# A minibinder against a PAS domain protein, edit by edit

A phenylalanine in a loop is the most distinctive residue of this site, with side chains from two binder helices gathered around its ring. It belongs to the target, a PAS domain-containing protein from Alphaproteobacteria, and the binder is a helical miniprotein of 64 residues. Every structure and change in binding described here comes from computation, not experiment.

Target sequence: MDERASEIAEGRSAWVKPLLQGDAAGRVKARLKNPSDHVPAEIGGIALSNAGREIYAWWLEARGDKPMPSVADVDLRALVELLPYIRYLSWEDEKRLVFRIYGSALVEGSGFDLTGHNIFGPEHAQVATDRARLQALHAQPCGLLMIRDVYDRRGMSYPCEFMTLPIAPDADGKARVIGTVIPCELVSEWAVDVVLDRILTLRRAVFIDTGSGVPPASLGLGV

Starting binder: MTDQEILELIKEEAERLAKNGHFALYVINTGYHLFLKEGLDGNDDLAEELMNFMHEVIKKYLPK

Backbone model:
């Protein structure tokens, strides 16, 4: 917390400047001030950001009585304040998960617009593991909450909350994934049992039980 | 080694990962991790050079 605040005050992070400056930052903070009461403040010992709570609340409402929302239930207008931080991806086939939306704050912080790109590169054993984890979200179904260090365009790194939630296919047969990426301001305690990849620095991964249980924890931690 | 020489080695490693099929974010993050580990952080010109190189690597090896 103090170290991150110091880095923000010194103006070092490209991820944080767009989130914390100008009218856009003010609107995001105002929207996130009062998250929905029907979602927990923490999951699996991880305190959720206000944005994480908001997208989870939206997801729960969108699904209604179903195990998860379908593509037809996705109304991004309800998420307008979060859109700069949103990732929305489509399974274009069993191996390609392609960004349909890559939020403007994510572009500004990283320096890369990944819209239209497959999140997975050419086939490789590490890719198969990451793909199986994301496929498990649809199969259970369940959510995934991760904390990982993210590098910005200036080469600085910051912990970010990744909230990831499944969306069932509809008429086109293509399932989706939706979620947010938010710099962590409130994650002060971090019990890191597994560091899956030092470069991607996965500090914590917890499946979110949305009513149908969760897969084995080893799947979420990249065993 | 000079900072520029270190950056060229980082570029070589990033390109090697892309050729071996690592996904775009992993390739980008590996490059920046090495940039930080080698103490090049704070050199905005070199960071921009690395960013520009990564755009070329992604375009060349990691099509949409």

That phenylalanine is target Phe112, surrounded by Ile28 and Tyr32 from binder helix 2 and Met51, Met54, His55 and Ile58 from helix 3. Nearby, binder Asn29, Tyr32 and His33 meet Tyr151 on a target strand. Throughout, residues numbered above 100 are the target's and the rest are the binder's. Each mutant is built on and compared with the reference, the best design so far, beginning with the starting binder.

## Ala24Met and Met51Val

Predicted affinity decreases when Ala24Met is combined with Met51Val. Ala24, in helix 2, has no consistent target contact, while Met51 lies against Phe112. A short, branched valine may fail to reach that ring, but the mutant cannot be placed reliably, and either edit could be responsible.

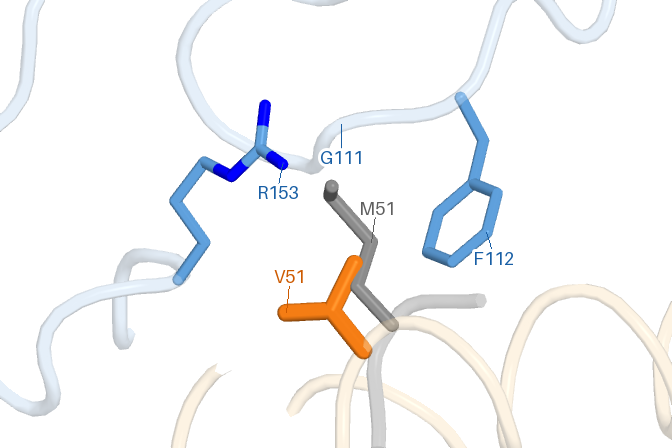
Met51Val near target Gly111, Phe112 and Arg153, with the old side chain in gray, the new one in orange and target residues in blue. Here and below, any dashes link polar atoms that lie close in one sampled model; the text goes by what most predictions agree on, which may be fewer bonds.

## Tyr26Val and Tyr32Ile

With Tyr26Val and Tyr32Ile, computed binding goes down. In the reference, Tyr26 touches Ile199, and Tyr32 spans Phe112, Tyr151, Arg153 and Gly155. Smaller aliphatic side chains probably cannot cover the same surface, though the mutant's pose is too uncertain to confirm this.

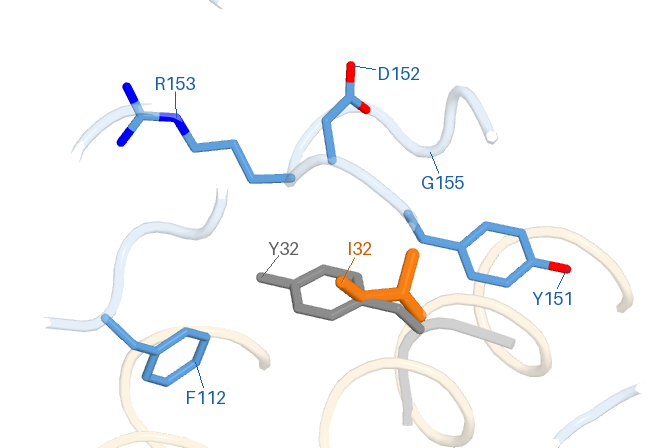
Tyr32Ile among target Phe112, Tyr151, Arg153 and Gly155.

## Asn29Val and His33Leu

Asn29Val and His33Leu together decrease predicted affinity. Asn29 rests on Tyr151 and Leu200, while His33 hydrogen-bonds to Tyr151 and touches Ile199. Neither replacement has a side chain capable of hydrogen bonding, which may matter beside this strand, but no dependable model of the new contacts emerges.

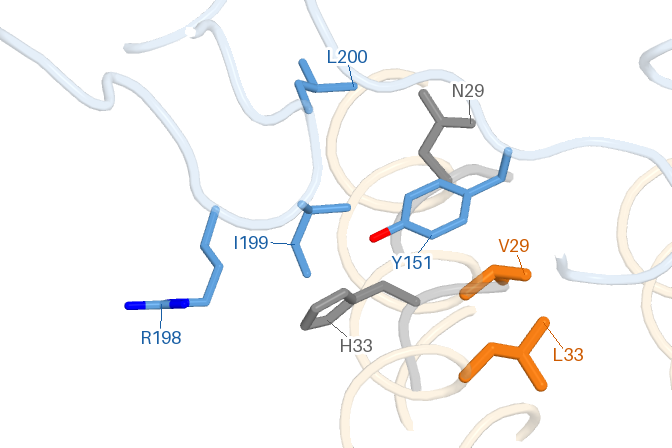
Asn29Val and His33Leu, laid onto the earlier design's pose, beside target Tyr151, Ile199 and Leu200.

## His33Val and Asp44Gln

Computed binding holds about level with His33Val and Asp44Gln, so the reference stays. Valine cannot make the histidine's hydrogen bond to Tyr151, and neutral glutamine cannot keep the salt bridge from Asp44, in helix 3, to Arg154. The mutant's placement is uncertain, and the contacts do not explain this tolerance.

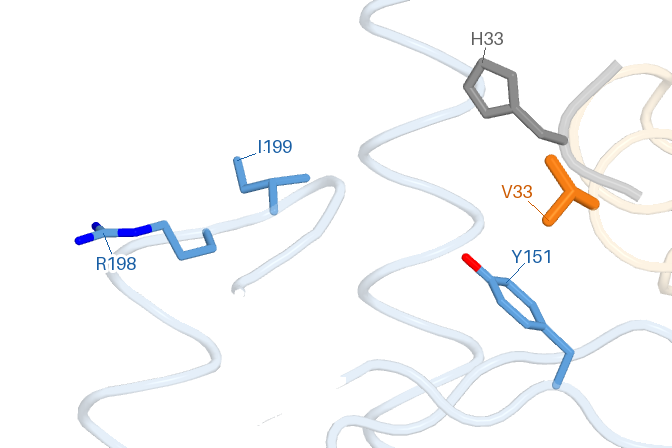
His33Val beside target Tyr151, Arg198 and Ile199.

## His33Tyr and Met51Ile

The mutant carrying His33Tyr and Met51Ile shows a decrease in predicted affinity. It puts a larger ring where histidine meets Tyr151, and a branched side chain where methionine meets Phe112. Either could fit poorly, and there is no trustworthy pose to help tell them apart.

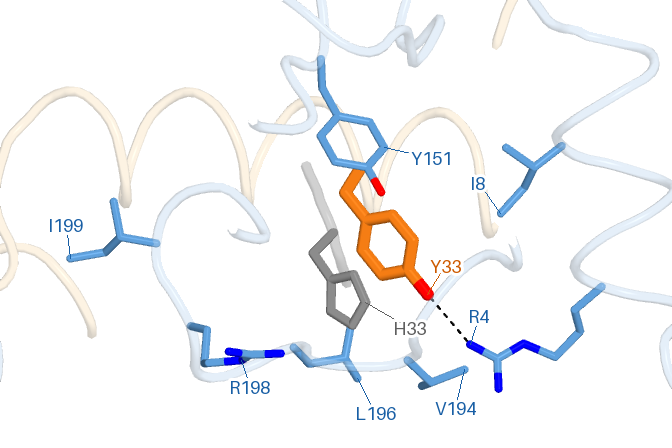
His33Tyr with target residues including Tyr151, Leu196, Arg198 and Ile199.

## Met51Arg

On its own, Met51Arg sends computed binding down. Arginine is long and flexible like methionine, but brings a charge to a position that leans on Phe112, close to the positive Arg153. I infer a preference for an uncharged side chain, although the new geometry is unresolved.

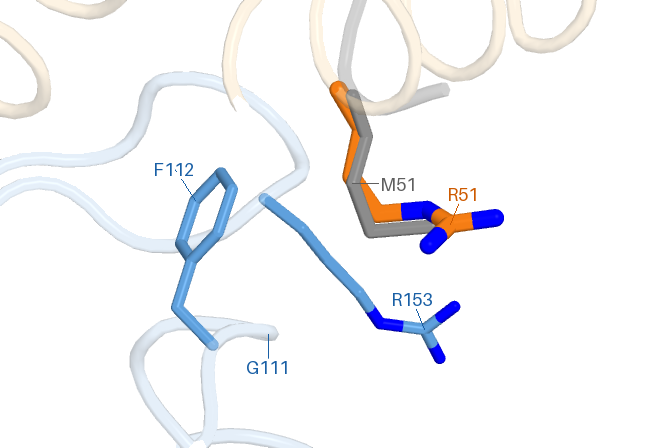
Met51Arg next to target Gly111, Phe112 and Arg153.

## Met54Phe

Predicted affinity decreases with Met54Phe. Met54 also lies against Phe112, and although aromatic rings often pair well, a rigid ring may not fit a space to which methionine can adapt. The mutant has no well-defined pose, and the starting binder remains the reference.

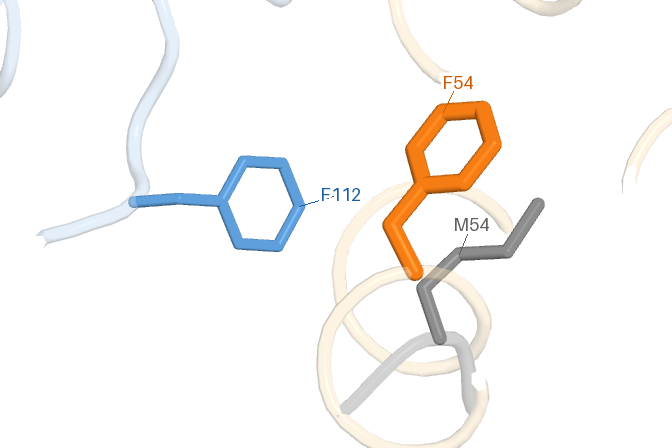
Met54Phe beside target Phe112.

## Asn29Gln and Leu36Asn

With Asn29Gln and Leu36Asn, predicted affinity increases greatly, and this mutant becomes the reference. Gln29, a methylene longer than asparagine, keeps the packing against Tyr151 and Leu200 and now hydrogen-bonds to the Tyr151 backbone. Further along helix 2, Leu36 only grazes the target, whereas Asn36 settles against Tyr151 and hydrogen-bonds to the Gly155 backbone.

The neighbours adjust too. Tyr32 gives up its contact with Gly155, meets Asp152 and hydrogen-bonds to the Ser110 backbone, while Asp41 reaches Gly155. Amides plausibly suit this strand region because they satisfy exposed backbone groups, but neither edit can be credited separately.

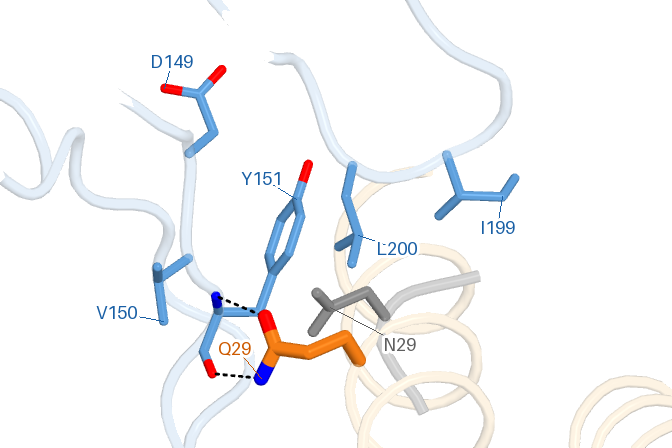
Asn29Gln alongside target Asp149, Val150, Tyr151 and Leu200.

## Ala47Glu

Computed binding goes down sharply with Ala47Glu. Ala47, in helix 3, sits against Arg154, and glutamate touches both Arg153 and Arg154 without forming a salt bridge. Asn36 gains packing against Gly155, but Tyr32 loses Phe112 and Met51 loses Arg153. The extra bulk may disturb its neighbours more than the complementary charge helps.

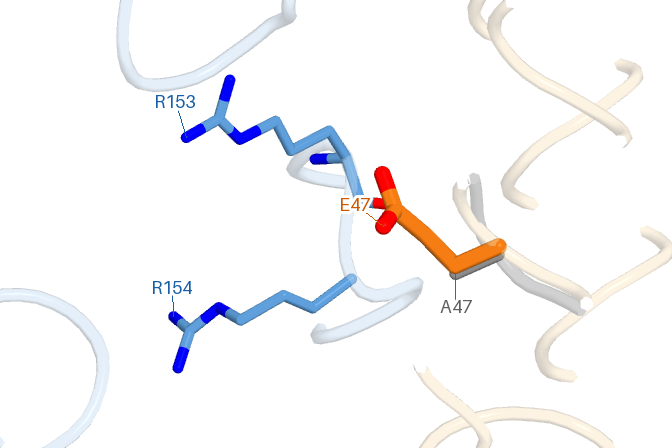
Ala47Glu beside target Arg153 and Arg154.

## Tyr32Arg and His33Tyr

Pairing Tyr32Arg with His33Tyr decreases predicted affinity. Arg32 keeps most of the tyrosine's contacts, including the hydrogen bond to the Ser110 backbone, and adds another to the Asp152 backbone. Tyr33 still touches Tyr151 but lacks the hydrogen bond, and trades Ile199 for Leu200. The cost could come from positive charge beside Arg153 or from the larger ring at position 33.

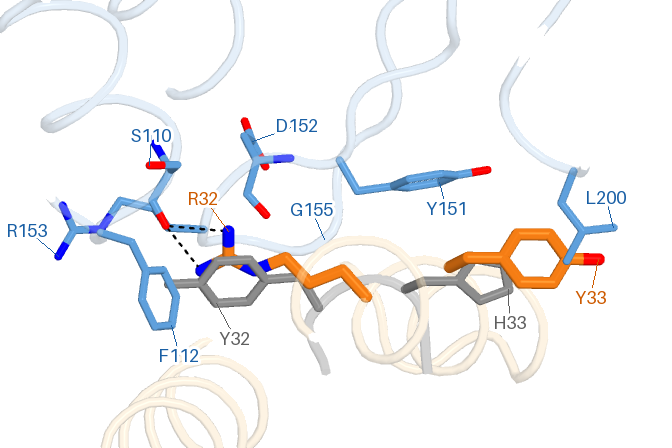
Tyr32Arg and His33Tyr among target Ser110, Phe112, Tyr151, Asp152, Arg153 and Leu200.

## Tyr26Gln and Gln29Phe

A large decrease in predicted affinity follows Tyr26Gln and Gln29Phe. Gln26 exchanges a glancing contact with Ile199 for a hydrogen bond to the Arg198 backbone. Phe29 spreads over Arg148, Val150, Tyr151 and Leu200 but cannot hydrogen-bond to the Tyr151 backbone. Asp41 also loses its packing against Gly155, and Lys64 against Thr115. Broader contact seems a poor substitute for the glutamine's bond, though both edits may contribute.

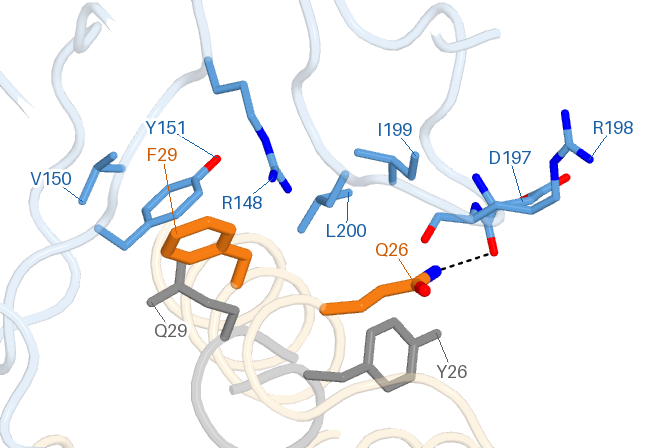
Tyr26Gln and Gln29Phe near target Arg148, Val150, Tyr151, Arg198 and Leu200.

## Met54Trp and Ile58Thr

Met54Trp with Ile58Thr takes computed binding far down. Both original side chains give Phe112 nonpolar cover from helix 3. Tryptophan is much bulkier and threonine smaller and more polar, so crowding and lost cover are both plausible, but the complex is not modelled with enough confidence to say.

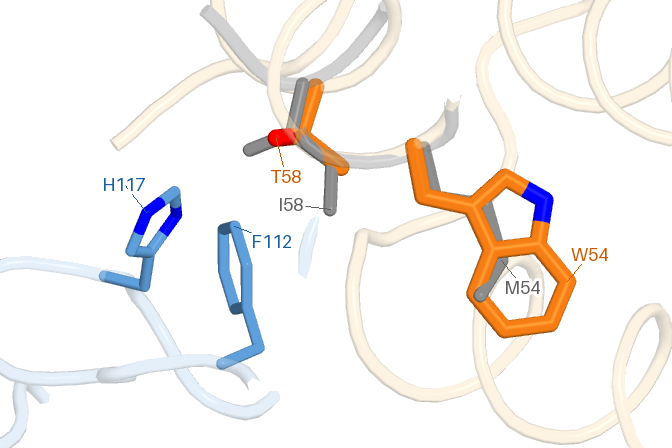
Met54Trp and Ile58Thr with target Phe112 and His117.

## Met54Gln

Predicted affinity decreases steeply with Met54Gln. Glutamine is close to methionine in size, yet only brushes Phe112. Tyr32 and Met51 lose that ring as well, and Ala47 parts from Arg154. Taken with the phenylalanine and tryptophan mutants, this suggests that position 54 needs to be both nonpolar and flexible.

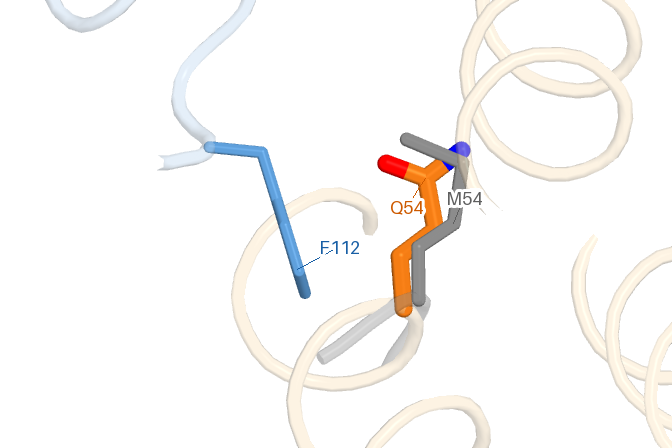
Met54Gln next to target Phe112.

## His22Ile and Ile28Phe

For His22Ile with Ile28Phe, computed binding goes down a long way. His22 touches Pro122 from a binder loop, and Ile28 forms part of the enclosure around Phe112. A ring at position 28 might crowd that enclosure, but with paired edits and no reliable pose this remains conjecture.

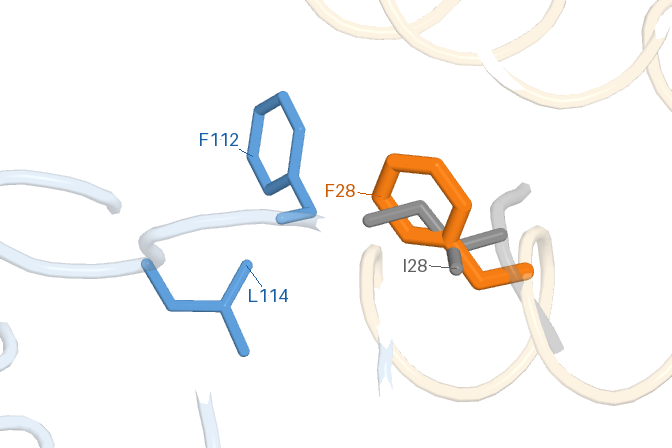
Ile28Phe near target Phe112 and Leu114.

## Phe23Ser

Computed binding goes up sharply with Phe23Ser, which is carried forward in the new reference. Phe23, in the loop before helix 2, lies across Ile119, Phe120 and Gly121. Serine keeps contact with Phe120 and hydrogen-bonds to the Ile119 backbone. This target loop apparently suits a small polar partner for its main chain better than a large hydrophobic ring, and here the gain belongs to a single edit.

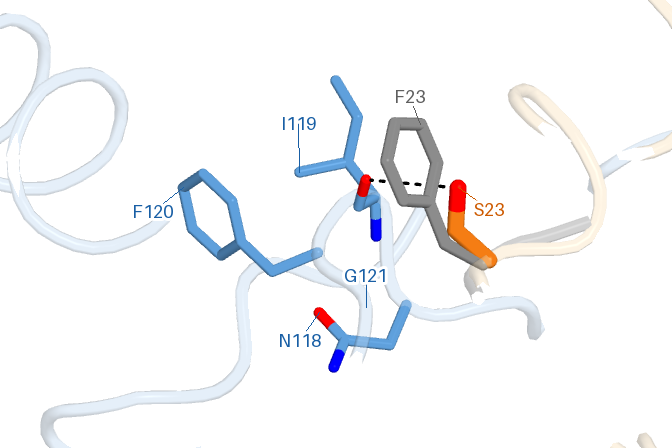
Phe23Ser beside target Asn118, Ile119, Phe120 and Gly121.

## Lys64Arg

Lys64Arg leaves predicted affinity essentially unchanged and is not kept. Either residue at the binder's C terminus hydrogen-bonds to the Thr115 backbone and rests against Gly116 and His117, although arginine loses the packing against Thr115. These long, positive side chains seem to do much the same job.

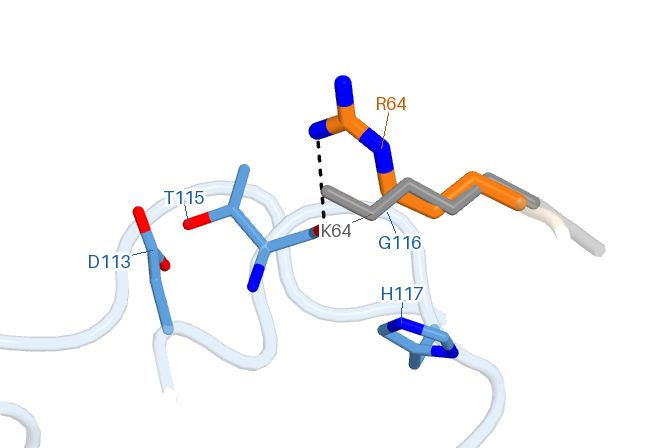
Lys64Arg near target Asp113, Thr115, Gly116 and His117.

## Ile6Lys and Asp41Val

With Ile6Lys and Asp41Val, computed binding barely moves, and the reference stands. Position 6, in helix 1, makes no lasting target contact with either side chain. In the loop after helix 2, Val41 touches Gly155 and Met156 just as aspartate does. Tyr26 gains contact with Ile199 while Asp44 loses its salt bridge to Arg154, changes that may be minor or may cancel.

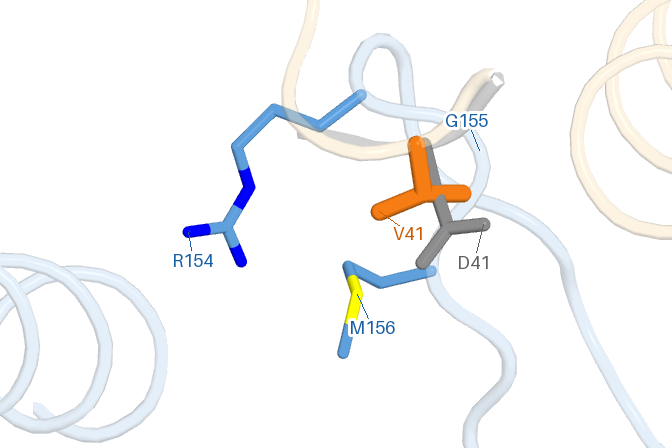
Asp41Val alongside target Arg154, Gly155 and Met156.

## His22Met and Gly42Gln

Predicted affinity stays about the same with His22Met and Gly42Gln, and neither is retained. Met22 takes over the histidine's contact with Pro122. Gly42 only skims Arg154, and glutamine does little more, brushing Met156 as well. Tyr26 again picks up Ile199. Both loop positions seem able to accept these side chains without benefiting.

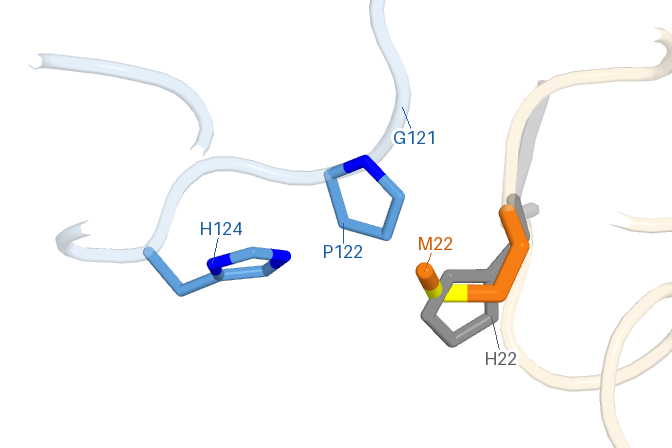
His22Met near target Gly121, Pro122 and His124.

## The design with Phe23Ser, Asn29Gln and Leu36Asn

The best design of the series carries Phe23Ser, Asn29Gln and Leu36Asn. Its predicted affinity is far above that of the starting binder, and its interface is modelled with confidence.

Final binder: MTDQEILELIKEEAERLAKNGHSALYVIQTGYHLFNKEGLDGNDDLAEELMNFMHEVIKKYLPK

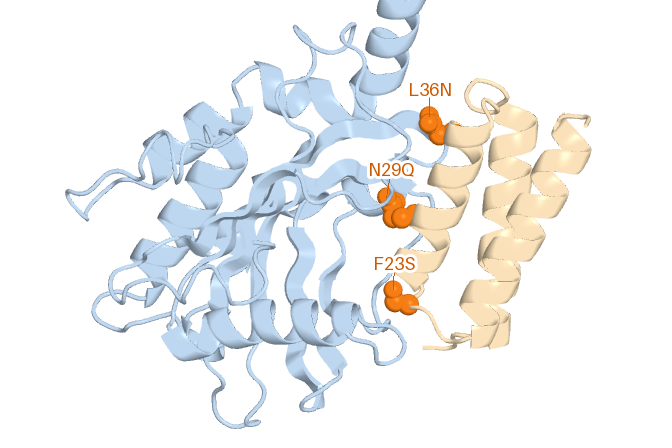
The whole final complex, with the target in pale blue, the binder in pale orange and the side chains of Ser23, Gln29 and Asn36 as orange spheres.

## What this target wants from a binder

The predictions favor a close-fitting, largely nonpolar enclosure for target Phe112, made by binder Ile28, Tyr32, Met51, Met54 and Ile58, with His55 also hydrogen-bonding to the Gly111 backbone. The evidence is clearest for the methionines, where single edits argue against positive charge at 51 and against an aromatic ring or an amide at 54. Nearby, alanine is preferred to glutamate at 47, despite the neighbouring target arginines.

Around that core, they favor polar side chains of suitable length to reach the target's backbone: Ser23 to Ile119, Gln29 to Tyr151 and Asn36 to Gly155. Serine's benefit is isolated, whereas the amides are supported as a pair. Phenylalanine is best avoided at 23, and probably at 29. Tyr32, which links the Phe112 loop to Tyr151, and His33 beside it are sensible to keep, though both are tested only in paired edits and one mutant lacking His33 holds level.

Binder positions 6, 22, 41, 42 and 64 each accept a substitution with little change in computed binding, and the Asp44 salt bridge appears dispensable. Above all, the predictions favor flexible nonpolar packing around Phe112, flanked by well-placed hydrogen bonds to the target's main chain.